# A nanobody against a metal-sulfur cluster biosynthetic enzyme

The target was a metal-sulfur cluster biosynthetic enzyme from Prolixibacteraceae, or possibly one domain of it: MYNPEMSAMWAYNGTRRITKPEKDQIKMRDINKIKEQISKVMHPAIDCSLVDLGMVQDIELYTDEVLILTFVFPFPNIPIADKLISSVENVVKSQGLEMQYIVRVMKAEEKKNFLKMEKAAWKGGTASCSC

The starting binder was this nanobody: DVQLQESGGGSVQAGGSLTLSCTASGLVENIPLMGWYRQAPGKERELIATIALNGSTYYKDSVQGRFIITRDNTGDNTKSTVTLQMNRLKPEDTAVYYCNTYSRSTKTHTWGQGTRVTVSS

Computed backbone of the complex, before any changes:
């Protein structure tokens, strides 16, 4: 029988029981673990992850069921957009989440960094994406 | 700071339709996703539909094809209005419906006060 009124959670220091609304809690999902899994998704033609290329940003939990993120592409309507989105979505769904996203075009400085990495890693060069 | 204003709801017979509306006041760029939850008596709150800033949607299977979520961003990029059109309503759709959004700037959720929907058999 385990139901002591004087459990360690309700210590004798005069501390009252603290009730936290469960509605405000994200389930015990570790956003950093989810981000780590997404960071492993590689570009199909560049030996660099989508995250390191700056093509996936702003990864956040909207709720305990839905993750929101931003795809950031070097120009509008890139031919492989659907493939890139699907590869990330597969990882998100493997974590038990639904993926929602927005899309934008890279700002000038982001595109400059992307092109530097693309040049460095295009043919499956070394694993260094930060060249 | 995001503020939500809900409207709509009420009572209908099974097979009827209702429309819920929710307006979020805040910079549209900081409100990437808005959605609707519902809570039936004795059940936990469940997500039923979301719509992203770019218009992409998610629907729970139980409402897919009957509910339509739309989003209009107006007011000089300071307001987002989401509408949930609920068609072919069933008694099982009876619940309190809550608008929800996530603010990217504050990293907090904002909930509406809830709108009662009652569907009579």

Numbering runs sequentially along each chain. Every structure and binding outcome here was computed, and none was measured.

The site lay mainly on the target's strands. Binder Leu33, Gly35, Thr50, Asn100, Tyr102 and His109 gathered around target Tyr62. The binder's CDR2 loop reached target Glu98 and Gln100 through Ile102, while binder Arg104, in CDR3, paired with target Asp58 and Glu60. Each candidate was made from, and compared with, the best design so far, which we will call the template.

## 1. L33V, T50L and Y102F

Together, L33V, T50L and Y102F weakened predicted binding. All three original residues had touched target Tyr62, and the candidate had no reliable pose. We cannot tell whether the shorter valine, the bulkier leucine or the missing tyrosine hydroxyl was responsible.

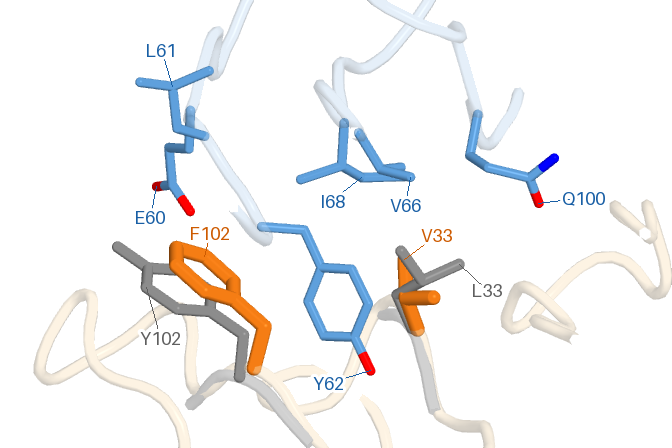
Y102F and L33V overlaid on the earlier pose near target Glu60, Tyr62 and Gln100, with old side chains gray, new ones orange and target residues blue. The close-ups each come from a single predicted structure, whose polar contacts are dashed; the text goes by what most predictions agree on, which may be fewer bonds.

## 2. T50Q and T57Y

With T50Q and T57Y, the modelled grip was looser than before. In CDR2, binder Thr50 had rested against target Tyr62, while Thr57 only grazed target Gln100. Both replacements added bulk, so crowding is plausible, but no dependable complex emerged to show it.

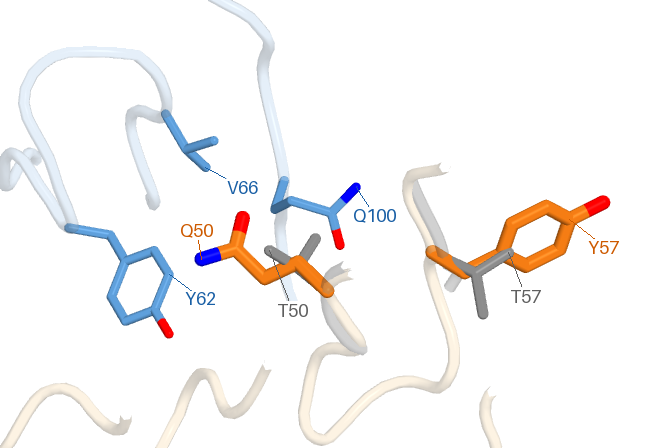
T57Y and T50Q overlaid on the earlier pose beside target Tyr62, Val66 and Gln100.

## 3. G35Y

With G35Y, the predicted association deteriorated. Binder Gly35, in CDR1, had hydrogen-bonded to target Tyr62 through its backbone, and the candidate could not be placed with confidence. Glycine has no side chain, so the added ring probably took space the target needed.

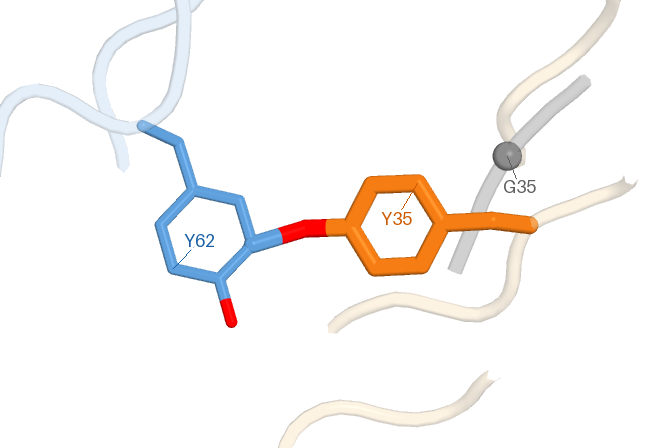
G35Y beside target Tyr62.

## 4. L33F, S56R and K107R

The L33F, S56R and K107R candidate was a better predicted binder than the template. In a shifted pose, binder Phe33 kept leucine's contacts with target Tyr62 and Gln100 and extended to Ile68, Tyr101 and Ile102, a largely nonpolar surface suited to a broad ring.

Binder Ser56 had simply hydrogen-bonded to target Gln100. Arg56 bonded to Gln100 through its backbone, lay along Gln100 and Tyr101, hydrogen-bonded to the Met99 backbone and formed a salt bridge with Glu89. Binder Arg107 approached the like-charged target Lys35, where lysine had made no steady contact. The credit could not be divided, and all three replacements entered the template.

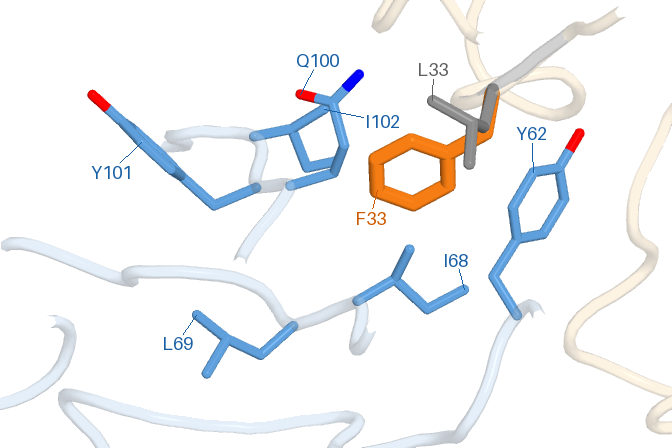
L33F, with the old binder overlaid on the new pose, among target Tyr62, Ile68 and Gln100 through Ile102.

## 5. F33D, Y58H and Y102L

There was reason to expect much weaker binding from F33D, Y58H and Y102L. No credible pose remained. Aspartate put charge against Phe33's nonpolar patch, histidine shortened the residue bonding to target Glu65, and leucine removed the hydroxyl bonding to target Glu60. Any of these could have mattered.

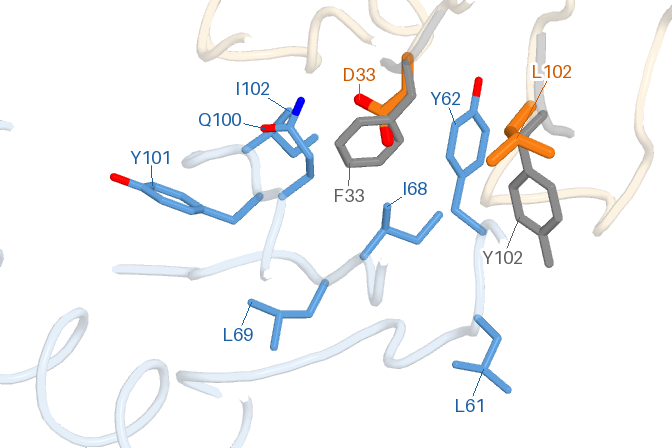
F33D and Y102L overlaid on the earlier pose near target Tyr62, Ile68 and Ile102.

## 6. G35F, T50Y and Y58L

Combining G35F, T50Y and Y58L sharply weakened predicted binding and left the pose uncertain. Two new rings stood where small binder residues had met target Tyr62. Leucine also could not reproduce binder Tyr58's hydrogen bond to target Glu65, though that loss was not tested alone.

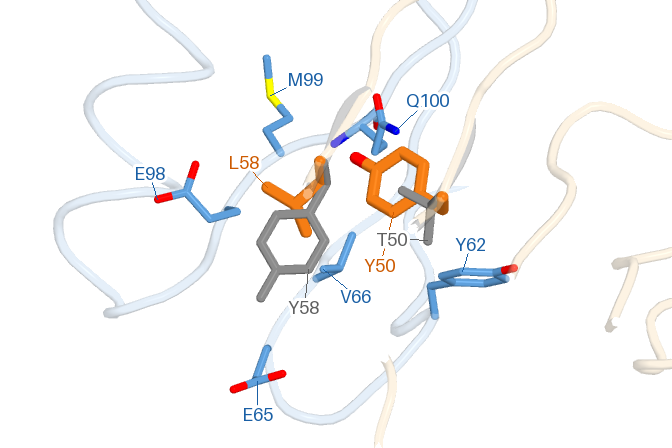
Y58L and T50Y overlaid on the earlier pose near target Tyr62, Glu65, Val66 and Glu98.

## 7. R56N, N100S and H109W

With R56N, N100S and H109W, the computed grip was far looser, and no trustworthy pose emerged. Asparagine lacks the length and charge with which binder Arg56 reached target Glu89. The other replacements, both in CDR3, altered hydrogen-bonding partners of target Tyr62, so the cause stayed ambiguous.

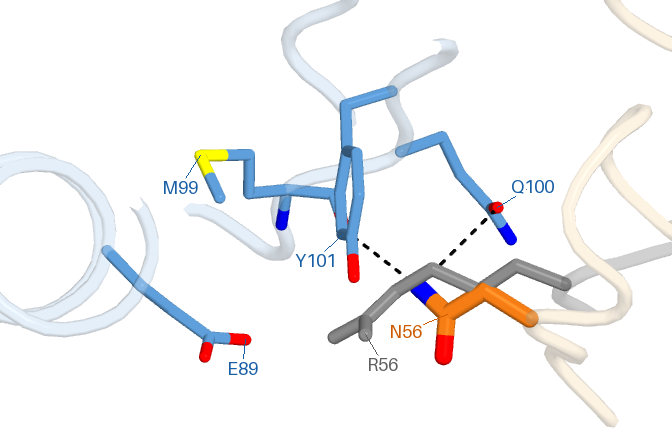
R56N near target Glu89, Met99, Gln100 and Tyr101.

## 8. Y58E, Y102L and R104E

With Y58E, Y102L and R104E, the modelled association deteriorated badly. Binder Tyr58 had touched target Glu65 and Glu98, and binder Arg104 had paired with target Asp58. The new glutamates may have been repelled by these acids, but the candidate also lost the Tyr102 ring and gave no reliable pose to inspect.

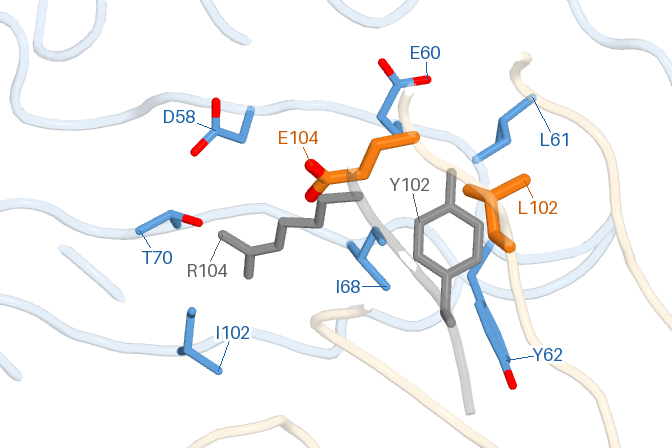
Y102L and R104E near target Asp58, Glu60, Tyr62 and Ile68.

## 9. F33R

The F33R candidate was a far worse predicted binder than the template, with no convincing placement on the target. Here the replacement stood alone. Burying a charge against target Ile68 and Ile102, where the phenylalanine ring had lain, was probably too costly.

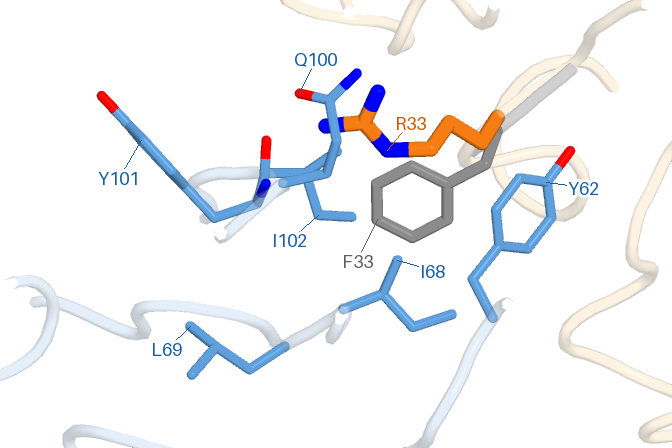
F33R overlaid on the earlier pose among target Tyr62, Ile68, Tyr101 and Ile102.

## 10. I51F and Y102F

There was reason to expect weaker binding from I51F and Y102F. Binder position 51, in CDR2, lost its faint contact with target Gln100. Binder Phe102 still touched target Glu60 and Ile68, but lost the Glu60 hydrogen bond and the Tyr62 contact. As the pose shifted, binder His109 lost its bond to the Tyr62 backbone, and binder Arg104 neared the target's own Arg104. These changes apparently outweighed gains such as a salt bridge from binder Arg107 to target Asp58.

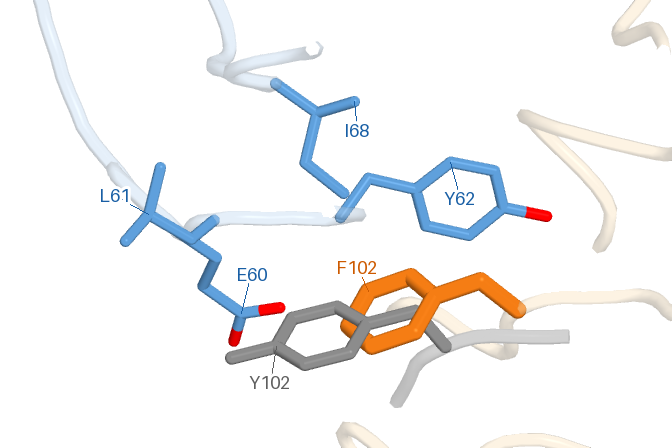
Y102F beside target Glu60, Tyr62 and Ile68.

## 11. G35R

G35R greatly weakened predicted binding. No dependable pose preserved the binder's backbone bond to target Tyr62. A flexible, charged side chain had now fared poorly here, as the aromatic ones had, which suggests that size was the problem.

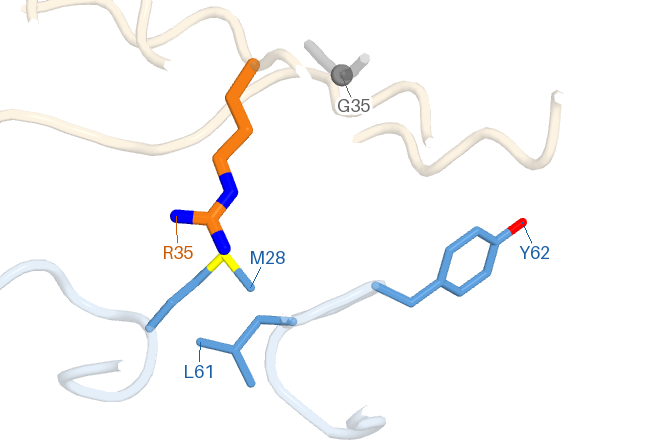
G35R near target Met28, Leu61 and Tyr62.

## 12. T50Y

The T50Y candidate's modelled grip was much looser than the template's, and its pose was unresolved. Binder Thr50 had fitted against target Tyr62 while hydrogen-bonding to Gln100. Together with the earlier leucine and glutamine candidates, this pointed to little spare room.

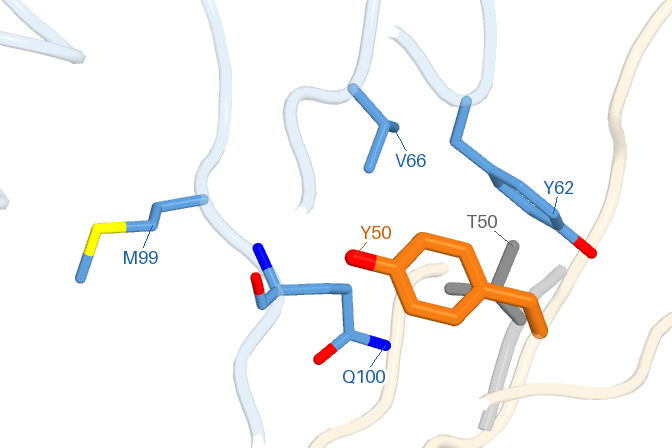
T50Y overlaid on the earlier pose near target Tyr62, Val66 and Gln100.

## 13. R104N

With R104N, the predicted association improved greatly. Binder Asn104 gave up arginine's salt bridge to target Asp58, but bonded to that residue's backbone, kept the hydrogen bond to Thr70 and added contact with Ile68.

The pose shifted too. Binder Tyr37, in the framework, now touched and hydrogen-bonded to target Tyr62. Binder Thr50 left Tyr62 and rested against Gln100 without its former hydrogen bond, and binder Tyr102 lost its bond to Glu60. The compact amide may have allowed a better overall fit, worth more than the salt bridge. R104N joined the template.

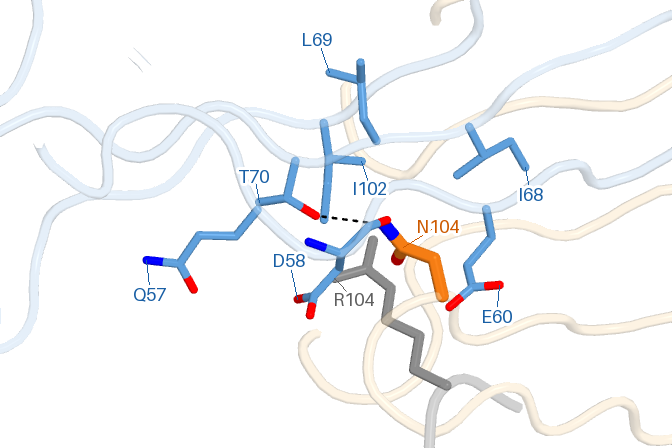
R104N among target Asp58, Glu60, Ile68 and Thr70.

## 14. Y102R

The Y102R candidate was predicted to bind far worse than the template. Binder Arg102 still touched target Tyr62 and Ile68, and even gained a salt bridge to Glu60. But the pose moved, costing binder Tyr37 its hydrogen bond to Tyr62 and binder Leu47 its contact there. Tyrosine's shape seemed to matter more than matching the nearby charge.

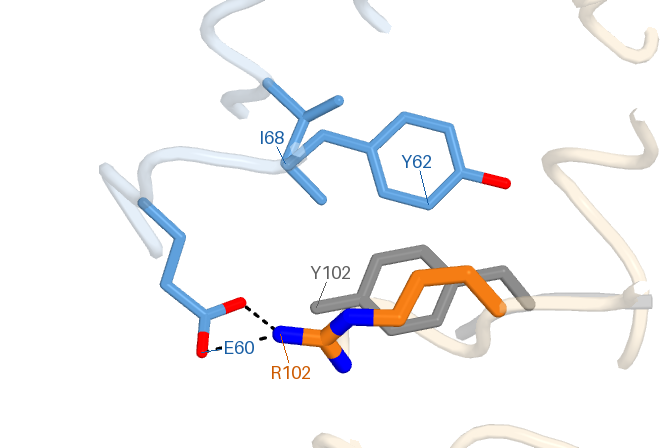
Y102R beside target Glu60, Tyr62 and Ile68.

## 15. T57V and H109K

There was reason to expect that T57V and H109K made binding weaker. Binder Val57 skimmed target Gln100, as threonine had. Binder Lys109 kept histidine's contact with target Tyr62 and added a bond to its backbone. However, binder Tyr37 lost hold of Tyr62, which may have outweighed the new polar contacts.

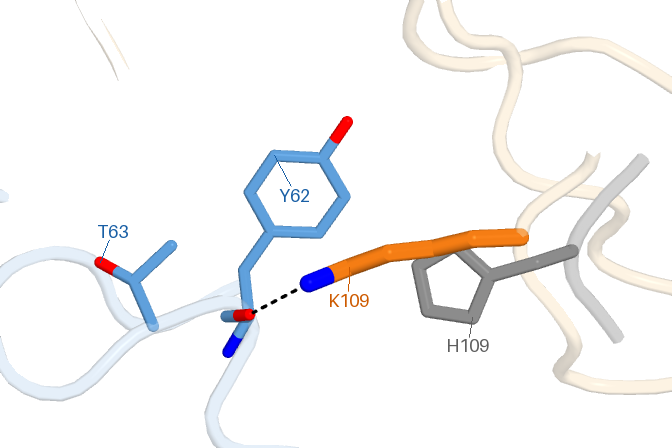
H109K beside target Tyr62 and Thr63.

## 16. E29F, F33I and N104F

Together, E29F, F33I and N104F markedly weakened predicted binding. Binder position 29, in CDR1, made no lasting contact before or after. Binder Ile33 touched target Tyr62 but no longer reached Tyr101 or Ile102. Binder Phe104 lay against target Asp58, Glu60 and Ile68 without asparagine's hydrogen bonds, and binder Tyr37 again left Tyr62. Any of these losses could have contributed.

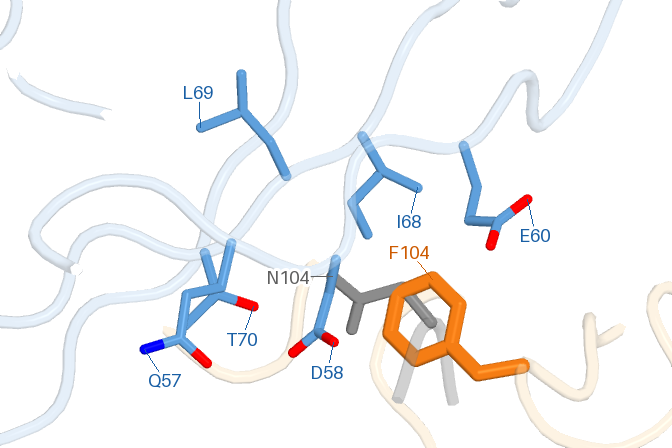
N104F among target Asp58, Glu60, Ile68 and Thr70.

## 17. N54Q and S103D

With N54Q and S103D, the computed grip was tighter than before. Binder Asn54 had only brushed target Tyr101 and Ile102. Glutamine, one carbon longer, settled against Ile102 and hydrogen-bonded to the Val103 backbone. Binder position 103, in CDR3, stayed out of steady contact. Gln54 offered the likelier explanation, though it was not tested alone, and both replacements entered the template.

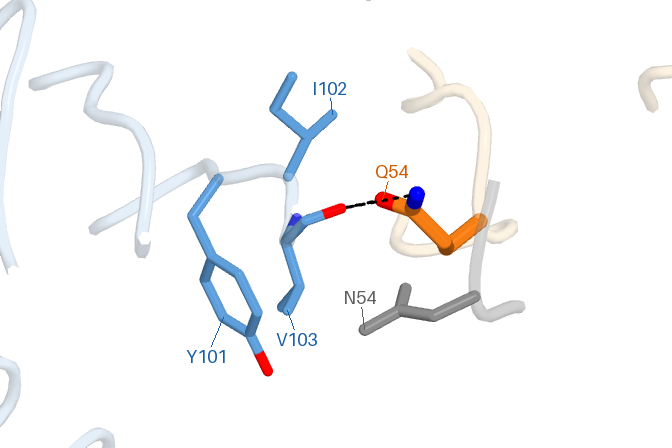
N54Q beside target Tyr101, Ile102 and Val103.

## 18. R56M

With R56M, the predicted association deteriorated. Binder Met56 still lay along target Gln100 and Tyr101, but the Glu89 salt bridge and the hydrogen bonds to Met99 and Gln100 were gone. Arginine's charged tip apparently supplied something that a long nonpolar chain could not.

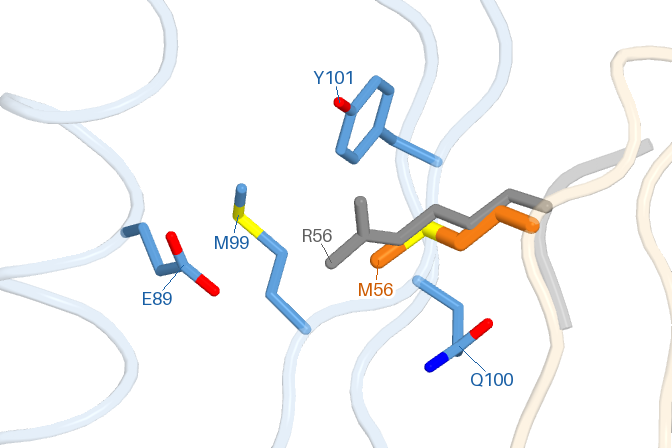
R56M near target Glu89, Met99, Gln100 and Tyr101.

## What this target wants from a binder

The best design was candidate 17, carrying L33F, N54Q, S56R, S103D, R104N and K107R. It had a confidently modelled interface and was predicted to bind far better than the starting nanobody.

Its sequence was: DVQLQESGGGSVQAGGSLTLSCTASGLVENIPFMGWYRQAPGKERELIATIALQGRTYYKDSVQGRFIITRDNTGDNTKSTVTLQMNRLKPEDTAVYYCNTYDNSTRTHTWGQGTRVTVSS

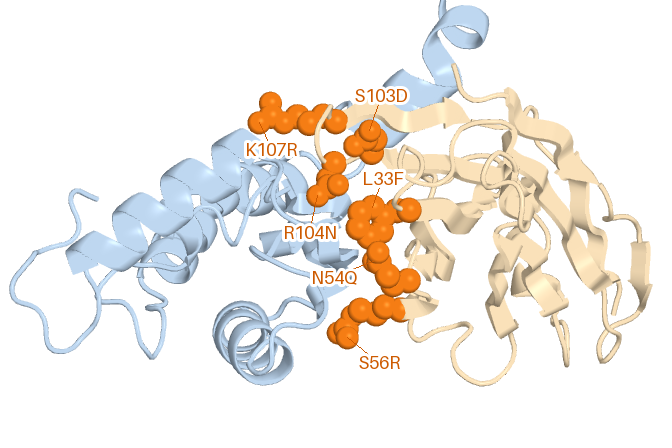
The final complex, with the target pale blue, the binder pale orange and side chains that differ from the start as orange spheres.

The predictions favored a binder that surrounded target Tyr62 with Tyr37, Leu47, Asn100, Tyr102 and His109, while keeping glycine at 35 and a small threonine at 50. They favored an aromatic ring at binder position 33, against target Ile68, Tyr101 and Ile102.

Around that center, they favored polar side chains of suitable length: arginine at 56 to reach target Glu89, asparagine at 104 for the Asp58 backbone and Thr70, and probably glutamine at 54 for the Val103 backbone. Binder Tyr58, bonded to target Glu65, looked worth keeping, although it was never replaced alone.

The predictions disfavored bulk at binder positions 35 and 50, charge at 33, and trading away Tyr102. Above all, they favored judging a salt bridge by the fit around it, since adding one at 102 accompanied a large loss, while removing one at 104 accompanied a large gain.